# A helical minibinder against bacterial 3-dehydroquinate dehydratase

The binder covered a surface of bacterial 3-dehydroquinate dehydratase formed by a helix, neighboring strand residues and a loop, where lysines and arginines surrounded exposed aromatic rings. All structures and outcomes here came from computational prediction, without experimental confirmation.

Target: MKILILHGPNLNLIGKISAKNKETVTLDKINKSMKKFCNGKNLELKIFQTHKVFQAINFLQRNRNYSKKLIFTPMSWSLYEHSLLETIKVCNYNLMQVSFNEGYALSDFNKSIFNSCSTKNFINHPLSVYEDALSYMLKTMK

Starting binder, 88 residues: MSAAELQAAYDYLLNEFNTLMQDFEIAADAQGIDIKSPEDREKAEQLFRAMSAGLSEEEQELAFRFFKFDLQGNYDQAEELLRQYVRQ

Predicted structure:
């Protein structure tokens, strides 16, 4: 099973938020945790993080025939980035939207523009939420 | 080659070239090259050729043809190029 992982803006700086929460979460730890979960399972991840919308659009367009399975953490793009919403719809992605809780929420996930096209929303701690999404996809998808 | 071996060869090559395009876009942006501007087209092509120079000569020419389609958003044509290549 091939899965695309797109990380939105500022997720590369989650360590600054984590320090305020007296934790040591980093984007590298998040990505390593996903890769560790995939060991011994039939999962193949392609992970990209950017704060530049055109790079995110191109990542989605280029990979549209590699996999339709997308785990997306939109961050602030959830409030305004309609060009990505359009790209997800046009390319026919099966969207697993990720948001954070436990002092890591920077945007109101109830207002996300991606809620209209997501198959399922996942809300948890940054080190747990991606395993929730991957586990769901293993149970429900081929 | 079997159908499965052809698909694996195509998937490998597509992933390699899509990664090269992503790396190229990051490098071009860092150098202030506007990959959509006709004025910067020669700089963009020179950068792409430098980044693909580690490939065999045959694969460099294939990658350059792929790059020209990809740069214009012609992703279906870029993919078809690779499908035809692995079948020859």
């Amino acid at each position: 099973m091939k899965i695309l992982i797109l990380h939105g803006p500022n997720l590369n700086l989650i360590g600054k938020i984590s320090a305020k929460n007296k934790e040591t979460v980093t984007l590298d730890k998040i990505n390593k945790s996903m890769k560790k979960f995939c060991n011994g399972k039939n999962l193949e991840l392609k992970i990209f993080q950017t704060h530049k919308v055109f790079q995110a659009i191109n990542f989605l367009q280029r990979n549209r025939n590699y996999s339709k399975k997308l785990i997306f953490t939109p961050m602030s793009w959830s409030l305004y980035e309609h060009s990505l919403l359009e790209t997800i719809k046009v390319c026919n992605y099966n969207l697993m939207q990720v948001s954070f809780n436990e002092g890591y929420a920077l945007s109101d996930f109830n207002k996300s523009i991606f809620n209209s096209c997501s198959t399922k929303n996942f809300i948890n701690h940054p080190l747990s939420v991606y395993e929730d999404a991957l586990s769901y996809m293993l149970k429900t998808m081929k | 080659m079997s159908a499965a071996e052809l698909q694996a060869a195509y998937d490998y090559l597509l992933n390699e070239f899509n990664t090269l395009m992503q790396d190229f876009e990051i490098a071009a942006d860092a150098q202030g090259i506007d990959i959509k501007s006709p004025e910067d087209r020669e700089k963009a092509e020179q950068l792409f050729r430098a980044m693909s120079a580690g490939l065999s000569e045959e694969e460099q020419e294939l990658a350059f043809r792929f790059f020209k389609f990809d740069l214009q958003g012609n992703y279906d044509q870029a993919e078809e190029l690779l499908r035809q290549y692995v079948r020859q």

The binder's first helix ran past the target's Lys2, Lys46, Phe48, Lys52, Asn58, Arg62 and Tyr66. Its third helix also reached Arg62, and its fourth met the stretch from Asn58 to Asn65. Each design was made from and compared with the current lead, initially the starting binder. Replacements always refer to the binder.

## Design 1

N15S/I26V/D70E/D76H was predicted to destabilize the complex severely. Binder Asn15 had hydrogen-bonded to target Lys46, Ile26 had touched target Phe48, and Asp70 and Asp76 had formed salt bridges with target Arg62 and Arg64. Histidine removed a negative charge, a plausible cost, but the variant could not be placed reliably and no single cause emerged.

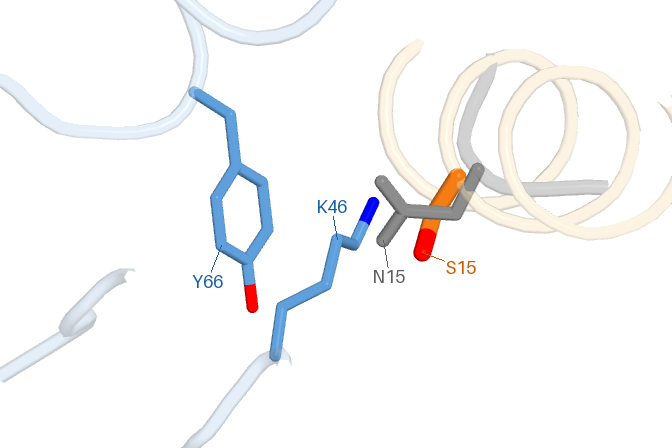
N15S beside target Lys46 and Tyr66, with the old side chain gray, the new one orange and target residues blue. The close-ups each come from a single predicted structure, whose polar contacts are dashed; only those that persist from model to model count as bonds in the text.

## Design 2

T19D/I35L brought a predicted gain and became the current lead. Binder Thr19 had made no lasting contact, whereas aspartate formed a salt bridge with target Lys46. Loop position 35 stayed off the interface. The new charge pair was the likelier explanation, although it was not tested alone.

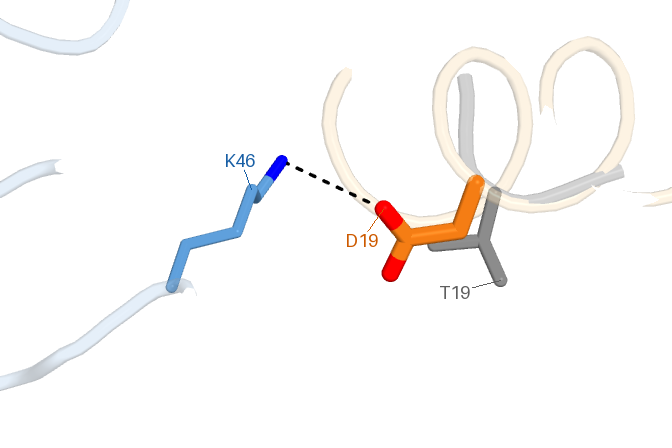
T19D beside target Lys46.

## Design 3

D70L/D76A was strongly disfavored by the calculation, leaving no dependable bound arrangement. Both binder aspartates had paired with target arginines, Arg62 and Arg64. Hydrocarbon side chains can neither balance an arginine's charge nor accept its hydrogen bonds, which probably explained the loss.

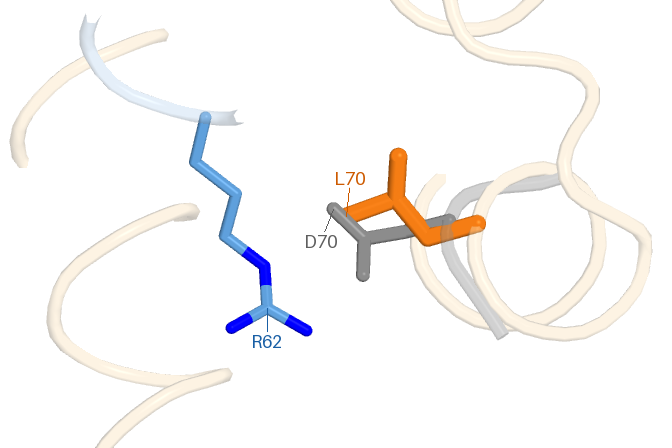
D70L, laid onto the earlier design's pose, beside target Arg62.

## Design 4

L6K/I26V was predicted to strengthen binding and was carried forward. The smaller valine still rested against target Phe48, while binder position 6 had no steady contact before or after. The salt bridge from binder Asp11 to target Lys2 disappeared, suggesting that it was dispensable. The contacts did not explain the gain.

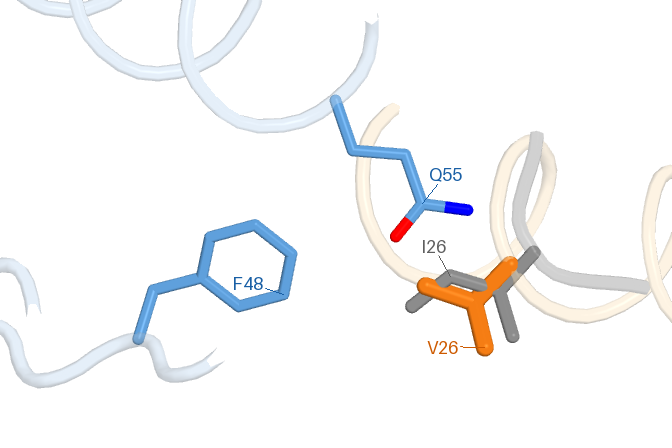
I26V beside target Phe48 and Gln55.

## Design 5

Y12E/A30N/E58D/F69P left predicted binding essentially unchanged, and the current lead stayed. None of these binder positions engaged the target steadily in either form. Binder Glu25 and Asp29 lost the contact they had by then made with target Phe54, at no evident net cost.

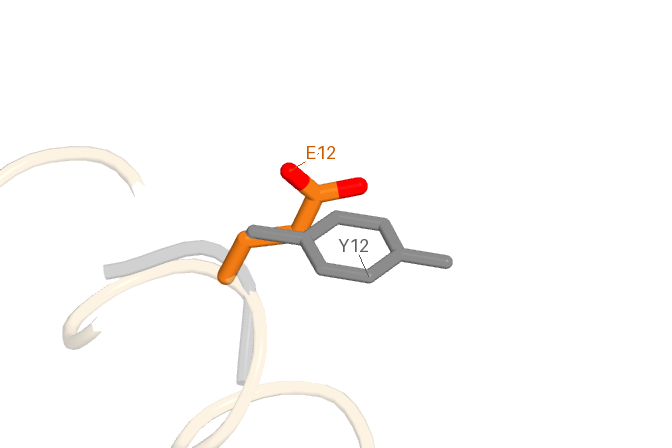
Y12E, with no target residue close enough to be drawn.

## Design 6

M1P/N15S/F48L/F67M was favored by the calculation and became the current lead. Like asparagine, binder Ser15 hydrogen-bonded to target Lys46 and lay against Tyr66, so a small hydroxyl side chain appeared sufficient. The other replacements, including that of the binder's own Phe48, lay off the interface. Binder Asp29 lost contact with target Phe54, and Asp70 kept only its salt bridge to target Arg62, leaving the gain unexplained.

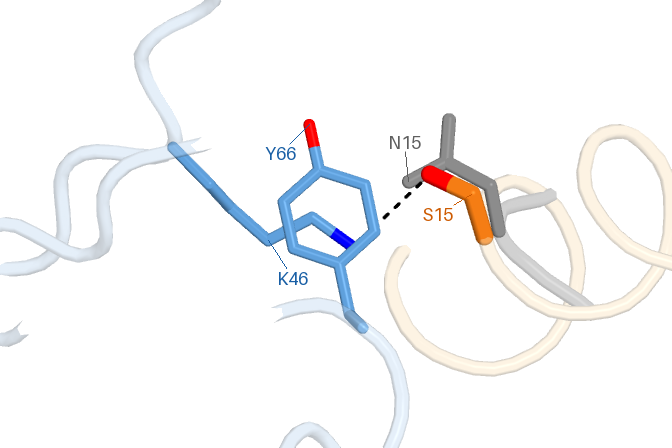
N15S beside target Lys46 and Tyr66.

## Design 7

L71V/N74Q was predicted to stabilize the complex and was retained. Neither position, in the binder's third helix and the following loop, made steady target contact. Binder Asp29 nevertheless regained its contact with target Phe54, so a small adjustment of the helices may have contributed.

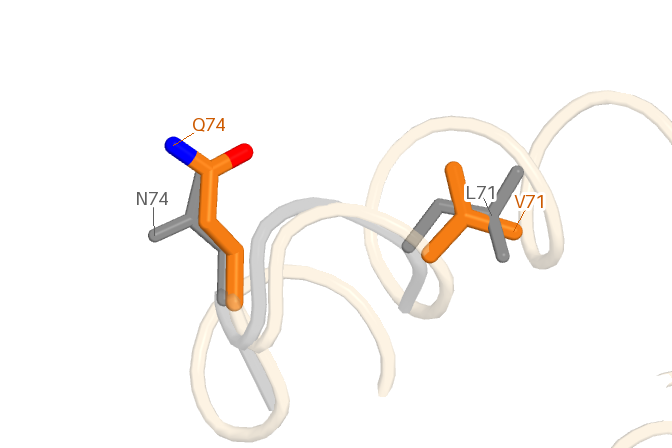
L71V/N74Q, with no target residue close enough to be drawn.

## Design 8

E25D/D29N produced a predicted loss. The shorter binder Asp25 still bonded to target Asn58 and Arg62 but no longer nestled against Phe54 and Asn58. Binder Asn29 exchanged a salt bridge with target Lys52 for a hydrogen bond. Reduced reach and charge apparently outweighed new hydrogen bonds from binder Gln22 to target Arg62 and the Phe59 backbone.

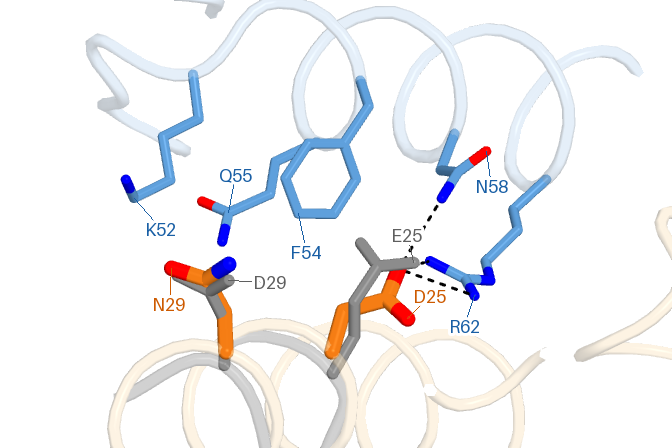
E25D/D29N among target Lys52, Phe54, Asn58 and Arg62.

## Design 9

Q22E/V26N was predicted to weaken binding markedly. Binder Glu22 kept its contact with target Phe48 and added salt bridges to Lys46 and Arg62, a hydrogen bond to Asn63 and contact with Phe59. Binder Asn26 left target Phe48 to hydrogen-bond with Gln55. Binder Asp11 regained target Lys2, while Ser15 lost its bond to Lys46. Stripping water from a charge beside aromatic rings, or losing valine's nonpolar contact, may have cost more than the new bonds returned.

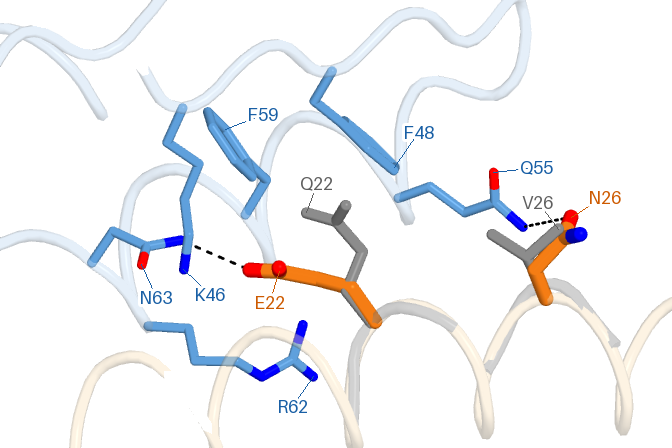
Q22E/V26N among target Lys46, Phe48, Gln55, Phe59, Arg62 and Asn63.

## Design 10

V26I/D29E was less likely to bind, by the model. Binder Ile26 still touched target Phe48, and Glu29 preserved the salt bridge to target Lys52 and the contact with Phe54. Each side chain grew by one carbon and may have fitted less comfortably, but the unchanged contacts offered no explanation.

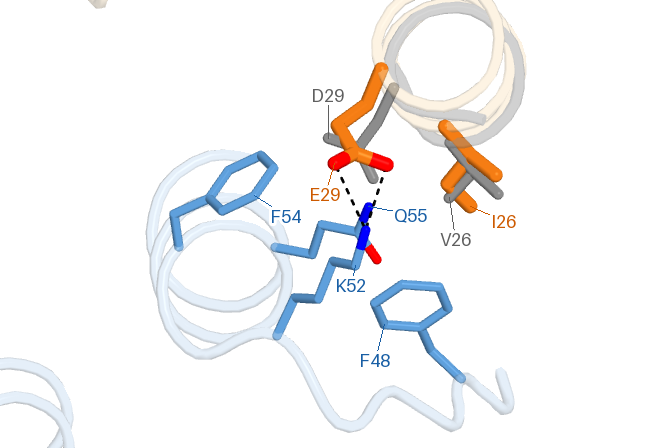
D29E/V26I beside target Phe48, Lys52 and Phe54.

## Design 11

V26I/E79D was disfavored by the calculation. Binder Asp79, like glutamate, paired with target Arg64 and hydrogen-bonded to Asn65, while Ile26 met target Phe48 as valine had. Isoleucine's presence in this loss and the previous one suggested a preference for valine, though neither design isolated it.

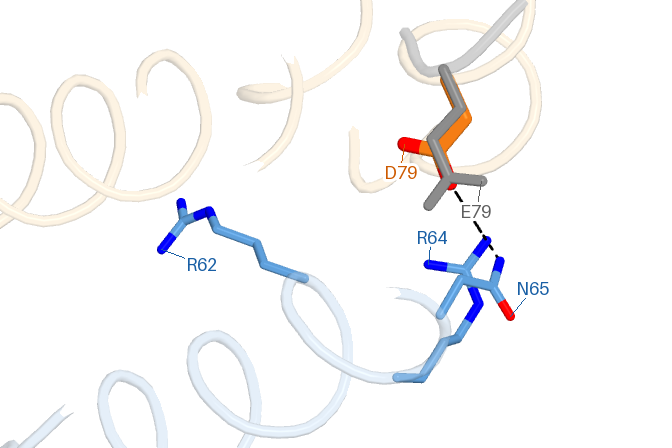
E79D beside target Arg62, Arg64 and Asn65.

## Design 12

D19N/E25R gave a large predicted loss, and the model could not settle on a binding mode. Asparagine removed the charge that had paired binder Asp19 with target Lys46. Arginine put a positive charge where binder Glu25 had engaged target Arg62 and Asn58, probably turning attraction into repulsion.

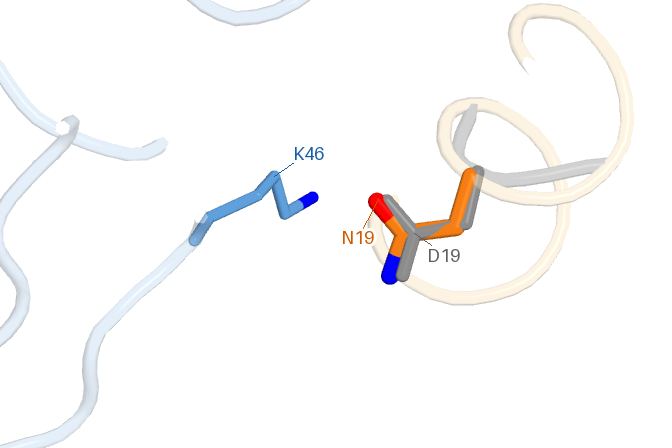
D19N, laid onto the earlier design's pose, beside target Lys46.

## Design 13

N18D/M21I/Q22L/Y75F was predicted to destabilize the complex greatly, and its placement was uncertain. Binder Asn18, Met21 and Tyr75 had surrounded target Arg62, and Gln22 had touched target Phe48. Aspartate lacked the amide hydrogens that had probably bonded to the Arg62 backbone, and phenylalanine lacked the hydroxyl suited to target Asn58. Either could have mattered, as could the altered shapes at 21 and 22.

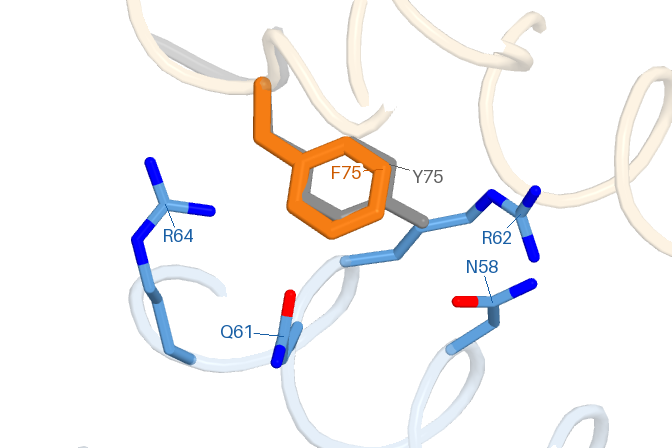
Y75F beside target Asn58, Gln61, Arg62 and Arg64.

## Design 14

S15A/D70E was far less likely to bind, by the model. Without a hydroxyl, binder Ala15 lost the hydrogen bond to target Lys46, now only grazing it, and no longer met Tyr66. Binder Glu70 kept the salt bridge to target Arg62 and added close contact. The missing hydroxyl was the visible defect, but D70E had also appeared in the large loss of design 1.

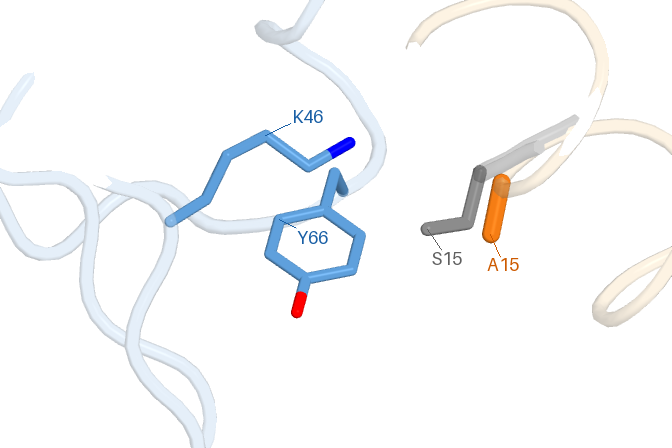
S15A beside target Lys46 and Tyr66.

## Design 15

N18E/D29K was heavily disfavored by the calculation and yielded no trustworthy complex. Binder Asn18 had bonded to the backbone of target Arg62, a role that a longer carboxylate side chain might not fill. Binder Lys29 would have faced a like charge in target Lys52, aspartate's former partner.

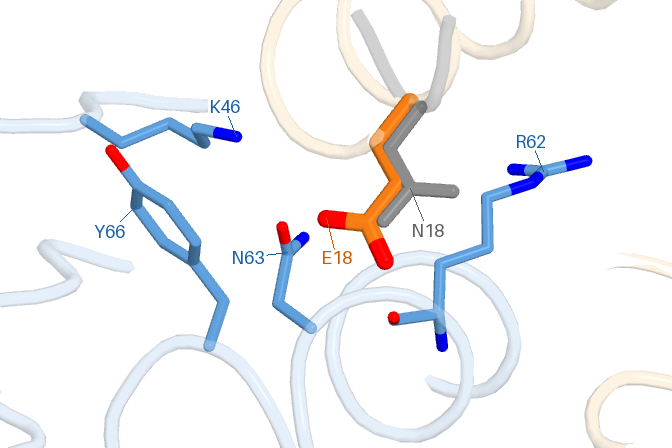
N18E, laid onto the earlier design's pose, near target Lys46, Arg62, Asn63 and Tyr66.

## Design 16

Q22I/E79S was predicted to weaken binding sharply. Binder Ile22 extended its contact from target Phe48 to Phe59, but the short, neutral Ser79 lost glutamate's links to target Arg64 and Asn65. That loss offered the simplest explanation, although isoleucine could have contributed.

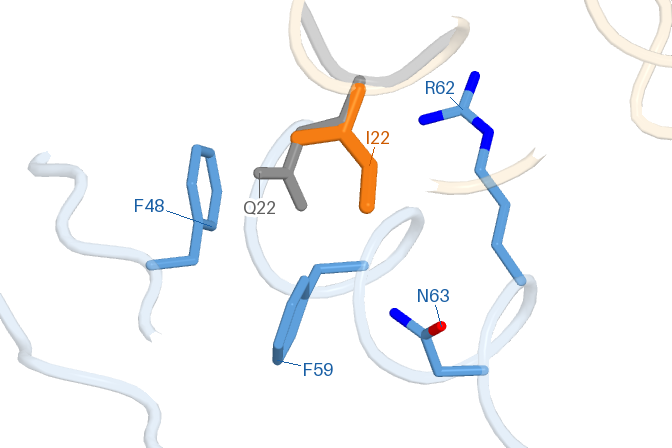
Q22I beside target Phe48, Phe59, Arg62 and Asn63.

## Design 17

S15R/Q22L/Y75G/E79D led to a steep predicted loss, with no credible docking. Arginine brought bulk and positive charge to binder serine's place beside target Lys46, and glycine removed the tyrosine that had lain against target Gln61 and Arg62. These seemed more disruptive than leucine near target Phe48 or a shorter acid near Arg64, but the effects could not be separated.

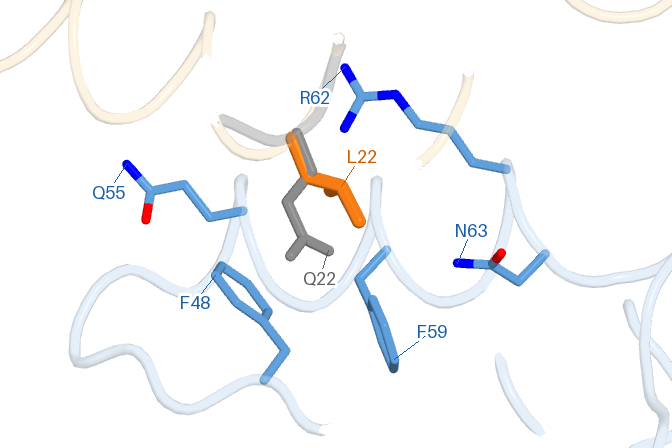
Q22L, laid onto the earlier design's pose, near target Phe48, Gln55, Phe59 and Arg62.

## Design 18

D19S/M21S/Y75R/E79K was much less likely to bind, by the model, and its position on the target was unresolved. The serines removed the binder's charge opposite target Lys46 and its methionine against Arg62. Binder Arg75 and Lys79 put positive charges where tyrosine and glutamate had met target Arg62 and Arg64, probably causing repulsion.

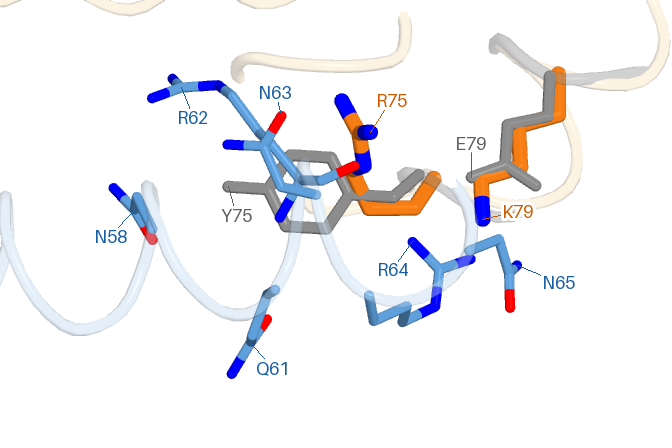
E79K/Y75R, laid onto the earlier design's pose, near target Asn58, Arg62, Arg64 and Asn65.

## What the target wants from a binder

Design 7 was the best overall, with a confidently modelled interface and a large predicted gain over the start. It carried M1P/L6K/N15S/T19D/I26V/I35L/F48L/F67M/L71V/N74Q.

Final binder: PSAAEKQAAYDYLLSEFNDLMQDFEVAADAQGIDLKSPEDREKAEQLLRAMSAGLSEEEQELAFRFMKFDVQGQYDQAEELLRQYVRQ

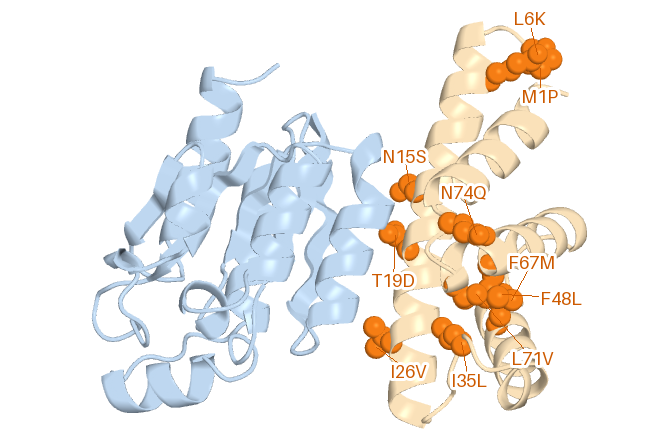
The final complex, with the target pale blue, the binder pale orange and side chains differing from the start as orange spheres.

The predictions favored acids facing the target's positive charges: binder Asp19 at Lys46, Asp29 at Lys52, Glu25 and Asp70 at Arg62, and Asp76 and Glu79 at Arg64. Target Arg62 was central, also enclosed by the binder's Asn18 amide, flexible Met21 and Tyr75 ring. Binder position 15 suited a small hydrogen-bonding side chain, while neutral Gln22 and compact, nonpolar Val26 suited target Phe48.

Because replacements always came in groups, these preferences remained inferences. The calculation disfavored designs that neutralized or reversed those acids, changed their length, replaced Tyr75, or put extra charge and polarity against target Phe48, even when new bonds formed.